A nanobody against 2-iminobutanoate/2-iminopropanoate deaminase

The surface this nanobody covers runs along a helix, through the loop that follows, and out toward both ends of the target chain. It mixes acidic side chains and exposed backbone with a small hydrophobic patch. The target is 2-iminobutanoate/2-iminopropanoate deaminase from Hyphomicrobiales. Nobody has measured binding here: every structure and outcome is a computed prediction.

Target sequence: MREVMSHKNGPVKFYSDVVKAKGTFLFLAGQVAQHADGSWAEGFEAQTELALTNLKKTLDLAGATIDDIVKVSVFMSDTRYGDIFNRIYGRVFTENKPVRTRIQCGLLAPECLIEIDVIAVVDSE

Starting nanobody: EVQLVESGGGLVQTGDSLRLSCAASGSTSGIDTSAWFRQAPGKQRELVARVFKDGKTRYADFAKVRFTISRDTAKQTVYLQMSSLRPEDTAVYYCAVDIGLTTYWGQGTQVTVSS

The predicted pose of the binder on its target:
Amino acid sequence: MREVMSHKNGPVKFYSDVVKAKGTFLFLAGQVAQHADGSWAEGFEAQTELALTNLKKTLDLAGATIDDIVKVSVFMSDTRYGDIFNRIYGRVFTENKPVRTRIQCGLLAPECLIEIDVIAVVDSE
Amino acid sequence: EVQLVESGGGLVQTGDSLRLSCAASGSTSGIDTSAWFRQAPGKQRELVARVFKDGKTRYADFAKVRFTISRDTAKQTVYLQMSSLRPEDTAVYYCAVDIGLTTYWGQGTQVTVSS
Repeated sequence: MREVMSHKNGPVKFYSDVVKAKGTFLFLAGQVAQHADGSWAEGFEAQTELALTNLKKTLDLAGATIDDIVKVSVFMSDTRYGDIFNRIYGRVFTENKPVRTRIQCGLLAPECLIEIDVIAVVDSE
Repeated sequence: EVQLVESGGGLVQTGDSLRLSCAASGSTSGIDTSAWFRQAPGKQRELVARVFKDGKTRYADFAKVRFTISRDTAKQTVYLQMSSLRPEDTAVYYCAVDIGLTTYWGQGTQVTVSS
């Protein structure tokens, strides 16, 4: 069971202010924009798309989907990527949106422009 | 691009059964999951059941006993068999499919369960 909550007088946002959830918690490792062969997507837009695709594949491993995500933490290398990220993100997270934190920081591979860390919740088995 | 058409909704009585159908057309080969959601008046849209490409299924807690999702790949159709219906099952039921990172939604079919 999941309920999203937001401040009533605020603008439409890419995230909910609170997500209340009950069930089995899934903690995923950070997702980066590497293909299976270890090569990197080139450019922030392509890396965001691939990181999200890798996120979806990792969720599939646990029998979960993007819809099950309750919290997203985003680590990106440059503050100027914020609007590009939101454009892509908003196509993927449309309804009952997870809570979200975004920060600019150094990433631990020179090619890496973005890393995405999520928590998902699914109904108990 | 995928188009989804739900059917099978209607007015039924407590204890009745109902089978919802969702026919998918267009570029259906990329469908990763198919699902049924529902939205009751004044409530958030919630997952009812999901079937994955490999045939695995997942159910919301309220649906585990009374509802069954199934898929006919030849007809590109996903079903929701609902039994022992209760007034609290009254909602608009939506079909959804995931292709890559995109979710496609049907228009919804109304299910109303009277006392």

Numbering is sequential along each chain and follows no antibody scheme. Each mutant is made from and compared with the reference, the best design so far.

Is the Gly100→Arg mutant a stronger binder? No, it is predicted to be weaker. In the binder's CDR3 loop, glycine only grazes target Lys56, while arginine hydrogen bonds to target Thr53. That bond may not repay the cost of placing a long, positive side chain near a lysine.

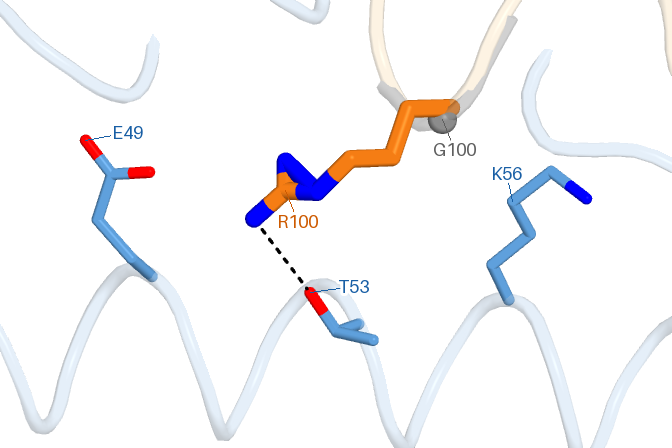
Gly100→Arg beside target Glu49, Thr53 and Lys56, with the old side chain gray, the new one orange and target residues blue. Dashes in these pictures mark polar contacts in a single prediction; only those that persist from model to model count as bonds in the text.

Is binding preserved, improved or reduced after Asp32→Ser, Thr33→Val and Phe52→Asn? Greatly reduced, in the prediction. In the reference, CDR1's Asp32 forms a salt bridge with target Lys56, Thr33 brushes target Thr65, and CDR2's Phe52 lies against target Gly63 and Thr65. The mutant cannot be placed reliably. Losing both a charge pair and an aromatic surface is a plausible cause.

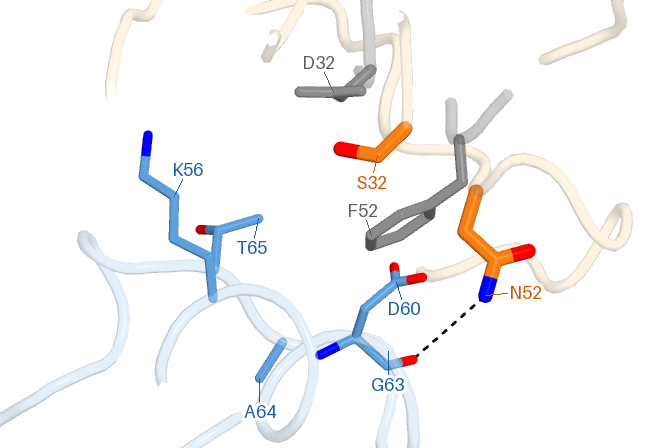
Phe52→Asn and Asp32→Ser near target Lys56, Gly63 and Thr65.

True or false: Phe52→Met, Arg58→Tyr and Leu101→Asn together weaken the binder. True, predicted binding is far weaker. Besides Phe52's ring, the binder gives up Arg58, which bonds to the target's Gly63 backbone and pairs with its Asp68, and Leu101, which covers target Leu52 and Val92. Polar asparagine seems ill suited to that hydrophobic patch, but with no dependable pose the blame cannot be divided.

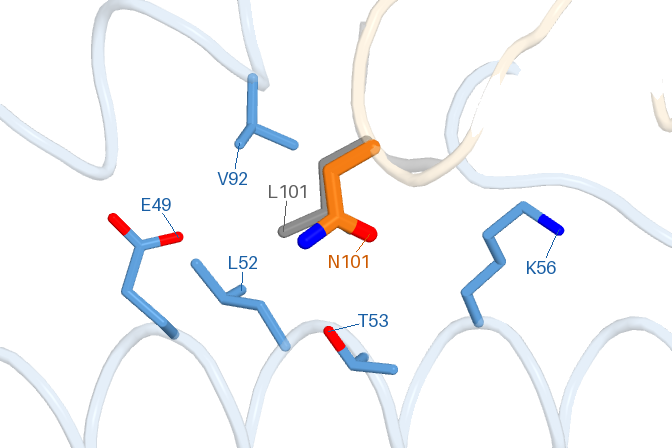
Leu101→Asn, laid onto the reference pose, near target Leu52 and Val92.

Is binding impaired by Arg50→His with Tyr59→Asp? Yes, the prediction is a severe loss. In CDR2, Arg50 rests against target Thr65 and hydrogen bonds to it, while Tyr59 skims target Asp123. The new contacts are uncertain, but histidine is shorter and mostly neutral, and aspartate brings negative charge toward an acidic surface.

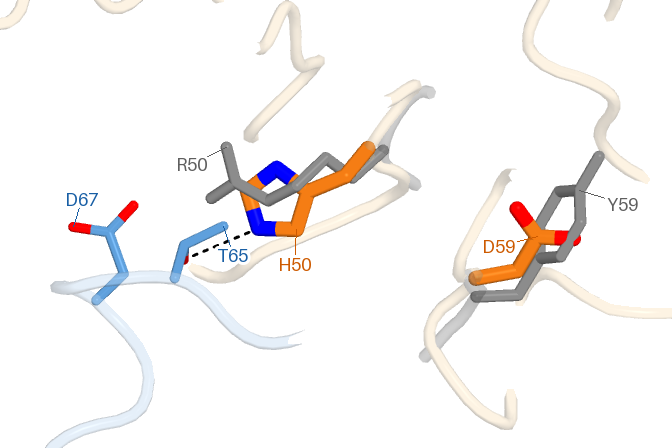
Arg50→His and Tyr59→Asp, with target Thr65 and Asp67.

Suppose we introduce Gly100→Asn and Leu101→Tyr: what happens to binding? It is predicted to increase. Asn100 touches and hydrogen bonds to target Thr53. Tyr101 keeps leucine's contacts and also reaches target Glu49, Thr53 and Ile66. This broader fit may outweigh the hydrogen bonds lost between binder Arg50 and target Thr65 and between binder Asp61 and target Asp123. Both mutations enter the reference.

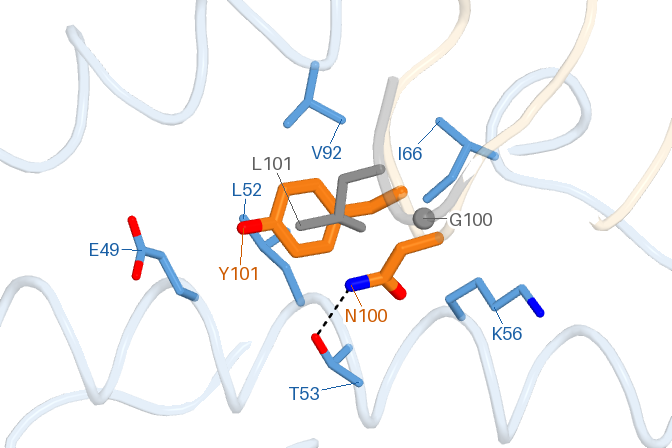
Leu101→Tyr and Gly100→Asn among target Glu49, Leu52, Thr53, Ile66 and Val92.

Does Arg50→Lys make a stronger binder? No, a weaker one is predicted. Arginine now simply leans on target Thr65, whereas lysine adds a hydrogen bond there and salt bridges to target Asp67 and Asp68. Binder Asp32 also comes near the like-charged target Asp60, a possible cost, but the contacts do not clearly explain the decline.

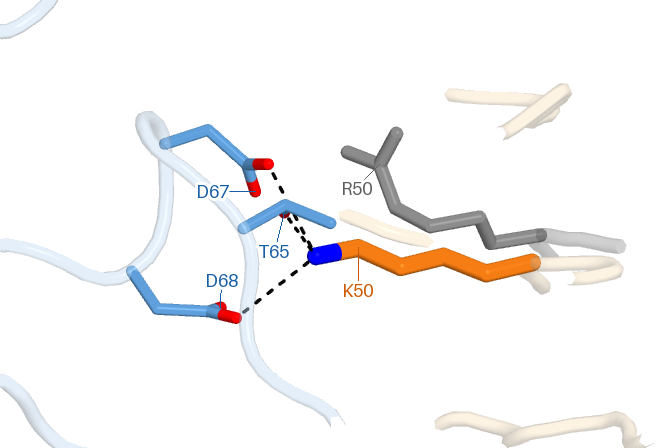
Arg50→Lys beside target Thr65, Asp67 and Asp68.

Does Thr103→Lys preserve, improve or reduce binding? It reduces predicted binding. This CDR3 threonine has no steady partner, and lysine gains a salt bridge to target Asp67, as does binder Arg50. However, that aspartate loses its contact with the binder's framework Phe37 and ends up near binder Asp98, which may cancel the benefit.

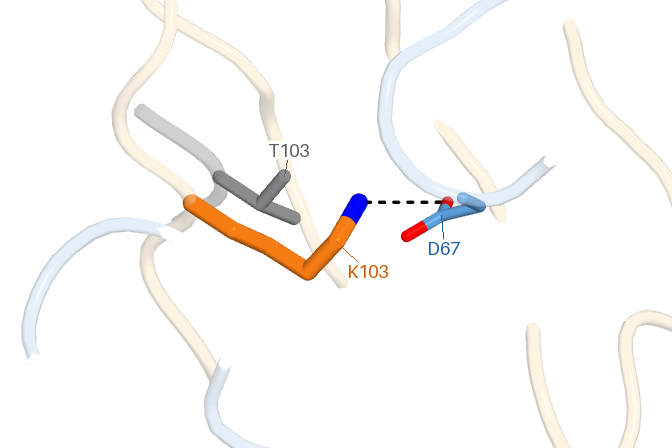
Thr103→Lys beside target Asp67.

True or false: Phe52→Trp with Asn100→Gly weakens binding. True, according to the prediction. Tryptophan covers target Gly63 and Thr65 just as phenylalanine does. Glycine gives up the hydrogen bond to target Thr53, and binder Tyr101 loses touch with target Ile66. The visible losses are in CDR3, though the larger ring may contribute.

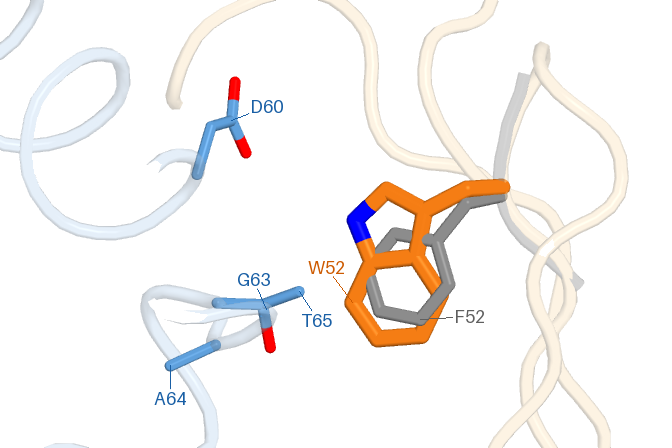
Phe52→Trp near target Gly63, Ala64 and Thr65.

Do the binder mutations Arg50→Phe, Lys56→Asn and Tyr101→Lys impair binding? Yes, modelled binding falls sharply, and no trustworthy pose emerges. The binder's own Lys56 has no steady contact to lose. Likelier causes are removing arginine from beside target Thr65 and putting a charge where tyrosine covers target Leu52 and Val92.

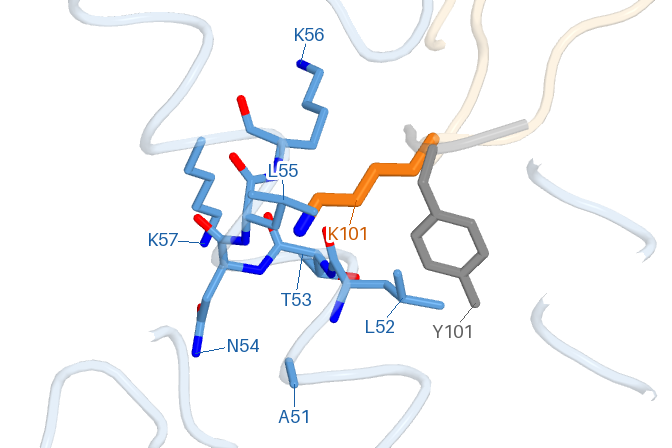
Tyr101→Lys, laid onto the reference pose, near target Leu52, Thr53 and Lys56.

What happens if we combine Arg50→Lys with Asn100→Trp? Predicted binding drops steeply. The old side chains meet target Thr65 and Thr53, respectively, and the new ones cannot be located with confidence. Lys50 alone is already unfavorable in this reference, and tryptophan may add trouble by crowding the helix.

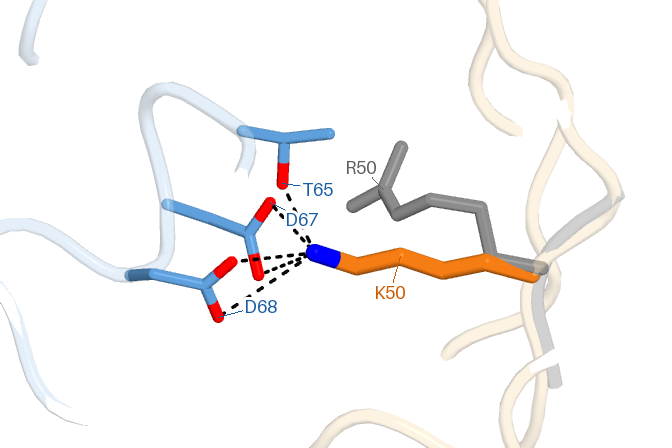
Arg50→Lys with target Thr65, Asp67 and Asp68.

Is the mutant with Arg50→Tyr and Asp98→Lys a stronger binder? No, it is computed to be far weaker. Both original residues border target Thr65, Arg50 closely and CDR3's Asp98 only lightly. The mutant's placement is unresolved, so contacts offer no explanation, but a positive charge at 98 apparently does not substitute for one at 50.

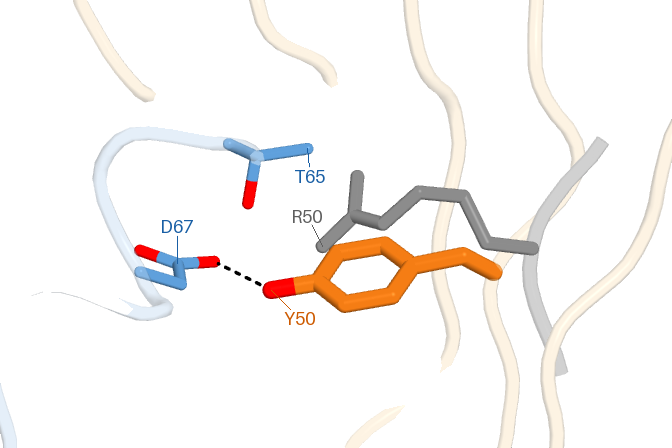
Arg50→Tyr near target Thr65 and Asp67.

Is binding preserved, improved or reduced by Lys56→Arg in the binder's CDR2? Improved, the prediction says. Where lysine has no steady partner, arginine forms a salt bridge with target Asp60 and hydrogen bonds to its backbone. Since the charge is unchanged, the gain probably comes from arginine's reach and its broad hydrogen-bonding tip. Binder Arg50, Asp61 and Lys64 also gain hydrogen bonds to target Thr65, Asp123 and Ser124, respectively. Arg56 joins the reference.

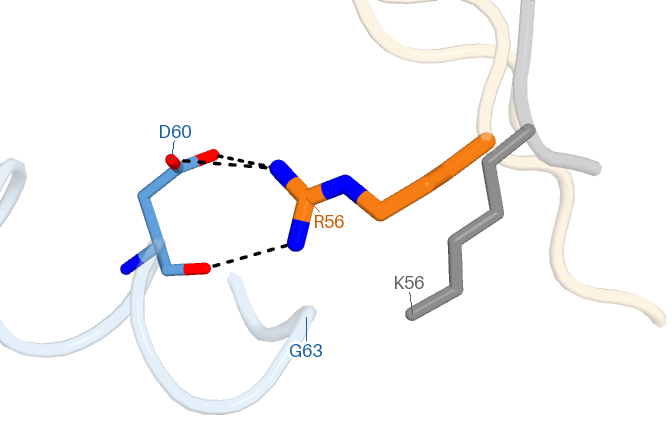
Binder Lys56→Arg beside target Asp60 and Gly63.

True or false: Thr57→Leu, Asn100→Gly and Tyr101→Leu make a weaker binder. False; predicted binding hardly shifts. Neither residue at binder position 57 engages the target steadily. Leu101 retreats to target Leu52 and Val92, while Gly100 trades the bond to target Thr53 for one from its own backbone to target Lys56, perhaps compensating. The reference stays.

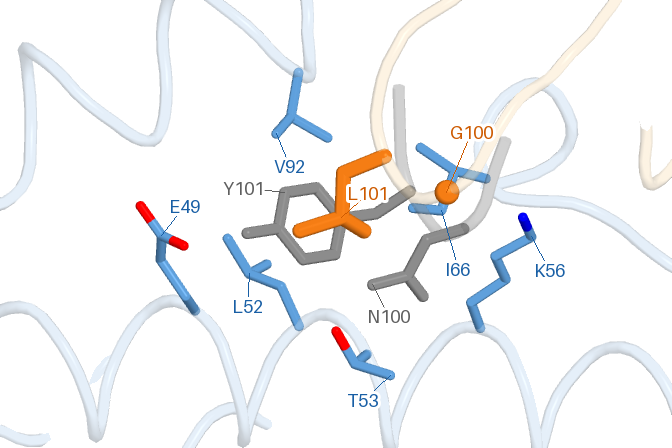
Tyr101→Leu and Asn100→Gly near target Leu52, Thr53, Lys56 and Val92.

Is binding impaired when Ile99→Val accompanies Asn100→Gly and Tyr101→Leu instead? No, it is predicted to hold. Binder position 99 has no lasting contact either way, and the other changes repeat, with binder Arg50 losing its bond to target Thr65 in both mutants. With Arg56 present, the asparagine and tyrosine pair seems dispensable, though the reference keeps it.

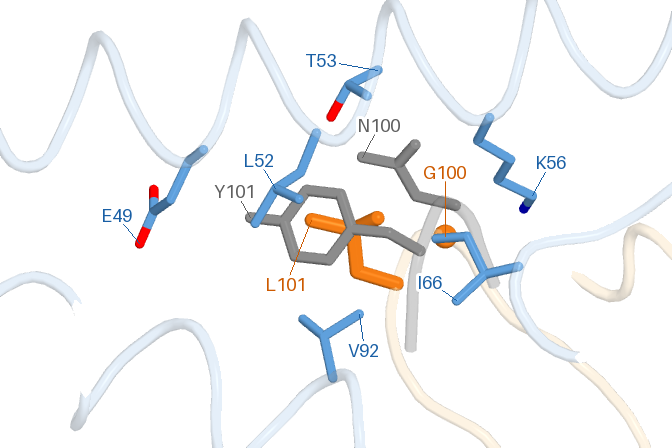
Tyr101→Leu and Asn100→Gly among target Glu49, Leu52, Thr53, Lys56 and Val92.

Suppose we make Arg50→Lys, Tyr101→Leu and Thr103→Lys together: what happens? Computed binding increases. Lys50 keeps arginine's contacts with target Thr65 and takes over the salt bridge to target Asp68 from binder Arg58, which gains hydrogen bonds to the backbone of target Ala62 and Asp123. Lys103 pairs with target Asp67, and the smaller Leu101 still covers target Leu52 and Val92, although binder Asn100 loses its bond to target Thr53. Each lysine alone is unfavorable in an earlier reference, so their value seems to depend on each other, on Leu101 or on Arg56. All three mutations are carried forward.

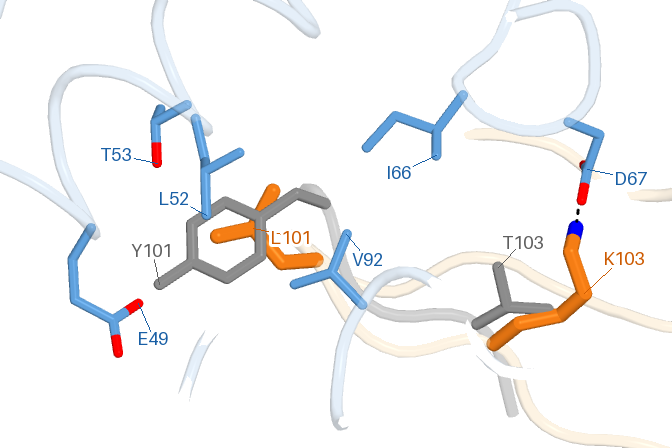
Tyr101→Leu and Thr103→Lys near target Leu52, Asp67 and Val92.

Do Asn100→Tyr, Leu101→Trp and Lys103→Asn give a stronger binder? No, a far weaker one is predicted, with no reliable pose. In the reference, these positions supply a backbone bond to target Lys56, cover for the hydrophobic patch and the salt bridge to target Asp67. Adjacent large rings may crowd the helix, and asparagine cannot replace the charge.

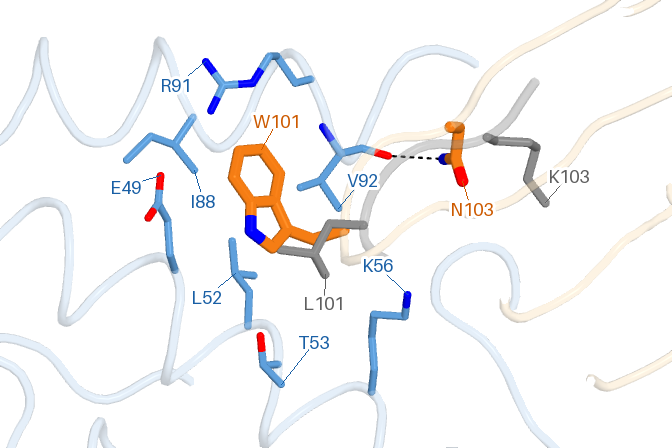
Leu101→Trp and Lys103→Asn, with target Leu52, Ile88, Arg91 and Val92.

Is binding preserved, improved or reduced following Thr33→Gln and Asn100→Tyr? Much reduced, as modelled. Gln33 still touches target Thr65, and Tyr100 keeps the backbone bond to target Lys56. Elsewhere, binder Asp32 and Phe52 lose their close fit to target Lys56 and Gly63, respectively, and binder Lys50 switches from target Asp68 to Asp67. The larger side chains may nudge their neighbors out of place.

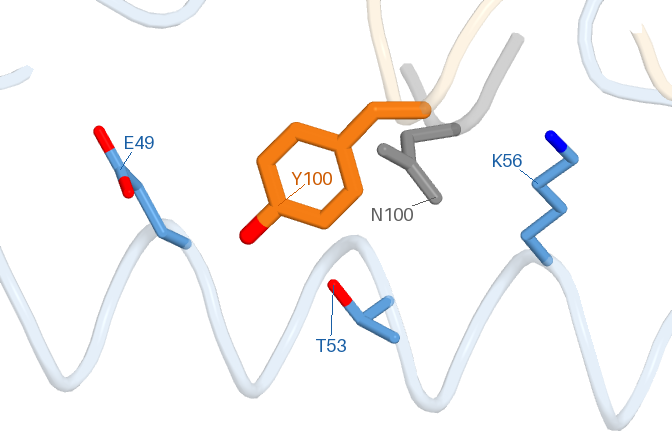
Asn100→Tyr beside target Glu49, Thr53 and Lys56.

True or false: Arg58→Ile with Leu101→Ile weakens the binder. True, and the predicted loss is large. By now Arg58 bonds to the target backbone at Ala62, Gly63 and Asp123, lies against target Val122 and pairs with target Glu125. Ile58 merely grazes that glycine. Ile101 adds contacts with target Glu49 and Thr53, but these apparently cannot make up for the lost polar network.

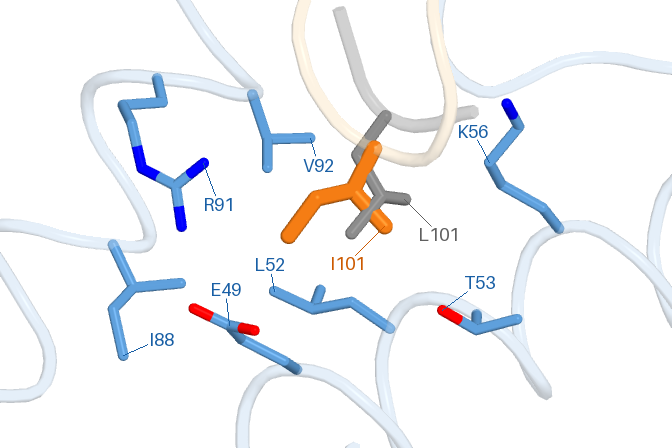
Leu101→Ile among target Glu49, Leu52, Thr53 and Val92.

Is binding impaired by Phe52→Leu, Arg58→Phe and Asn100→Gly? Yes, heavily, in the prediction. Phe52 spans target Gly63, Ala64 and Thr65, but Leu52 reaches only the glycine. So does Phe58, whose ring cannot make arginine's hydrogen bonds or salt bridge. Gly100 loses the backbone bond to target Lys56. Any of these losses could contribute.

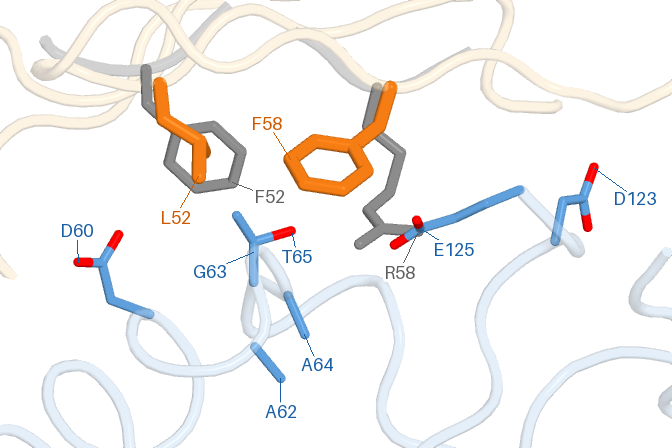
Arg58→Phe and Phe52→Leu near target Ala62, Gly63, Thr65, Asp123 and Glu125.

The best design overall carries Arg50→Lys, Lys56→Arg, Gly100→Asn and Thr103→Lys, with leucine restored at 101. It is predicted to bind far better than the starting nanobody, through a confidently modelled interface.

Final sequence: EVQLVESGGGLVQTGDSLRLSCAASGSTSGIDTSAWFRQAPGKQRELVAKVFKDGRTRYADFAKVRFTISRDTAKQTVYLQMSSLRPEDTAVYYCAVDINLTKYWGQGTQVTVSS

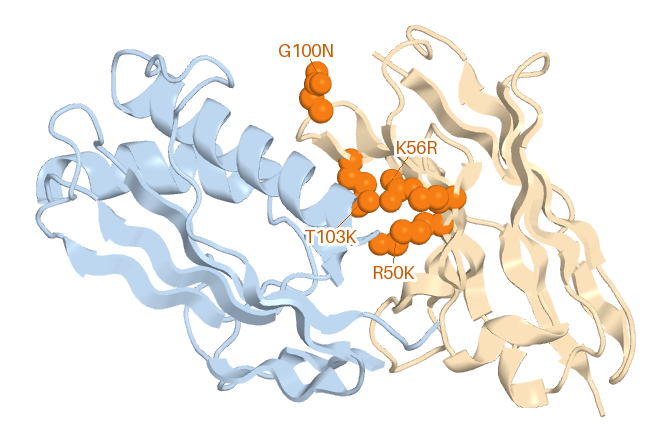
The final complex, with the target pale blue, the binder pale orange and side chains that differ from the start as orange spheres.

So what does this target want? The predictions favor positive side chains placed precisely around its acidic surface: binder Arg56 at target Asp60, binder Lys50 at target Asp68, binder Lys103 at target Asp67, and binder Arg58 linking the target's Gly63 loop to its tail. Only Arg56 shows its benefit in isolation, and the lysines are favored only in a combination that includes Leu101 and Arg56.

Around these charges, the favored binder keeps acidic Asp32 against target Lys56, aromatic Phe52 over the loop, and a hydrophobic residue at 101, leucine or in some settings tyrosine, on target Leu52 and Val92. Its framework adds contacts through Gln44, Arg45, Asp61 and Lys64, and its position 100 suits something small, asparagine or sometimes glycine.

The predictions argue against bulk at binder position 100, asparagine or lysine at 101, and uncharged replacements at 50 or 58, though most of that evidence comes from combined mutations. They also discourage counting on an added salt bridge without asking what it displaces.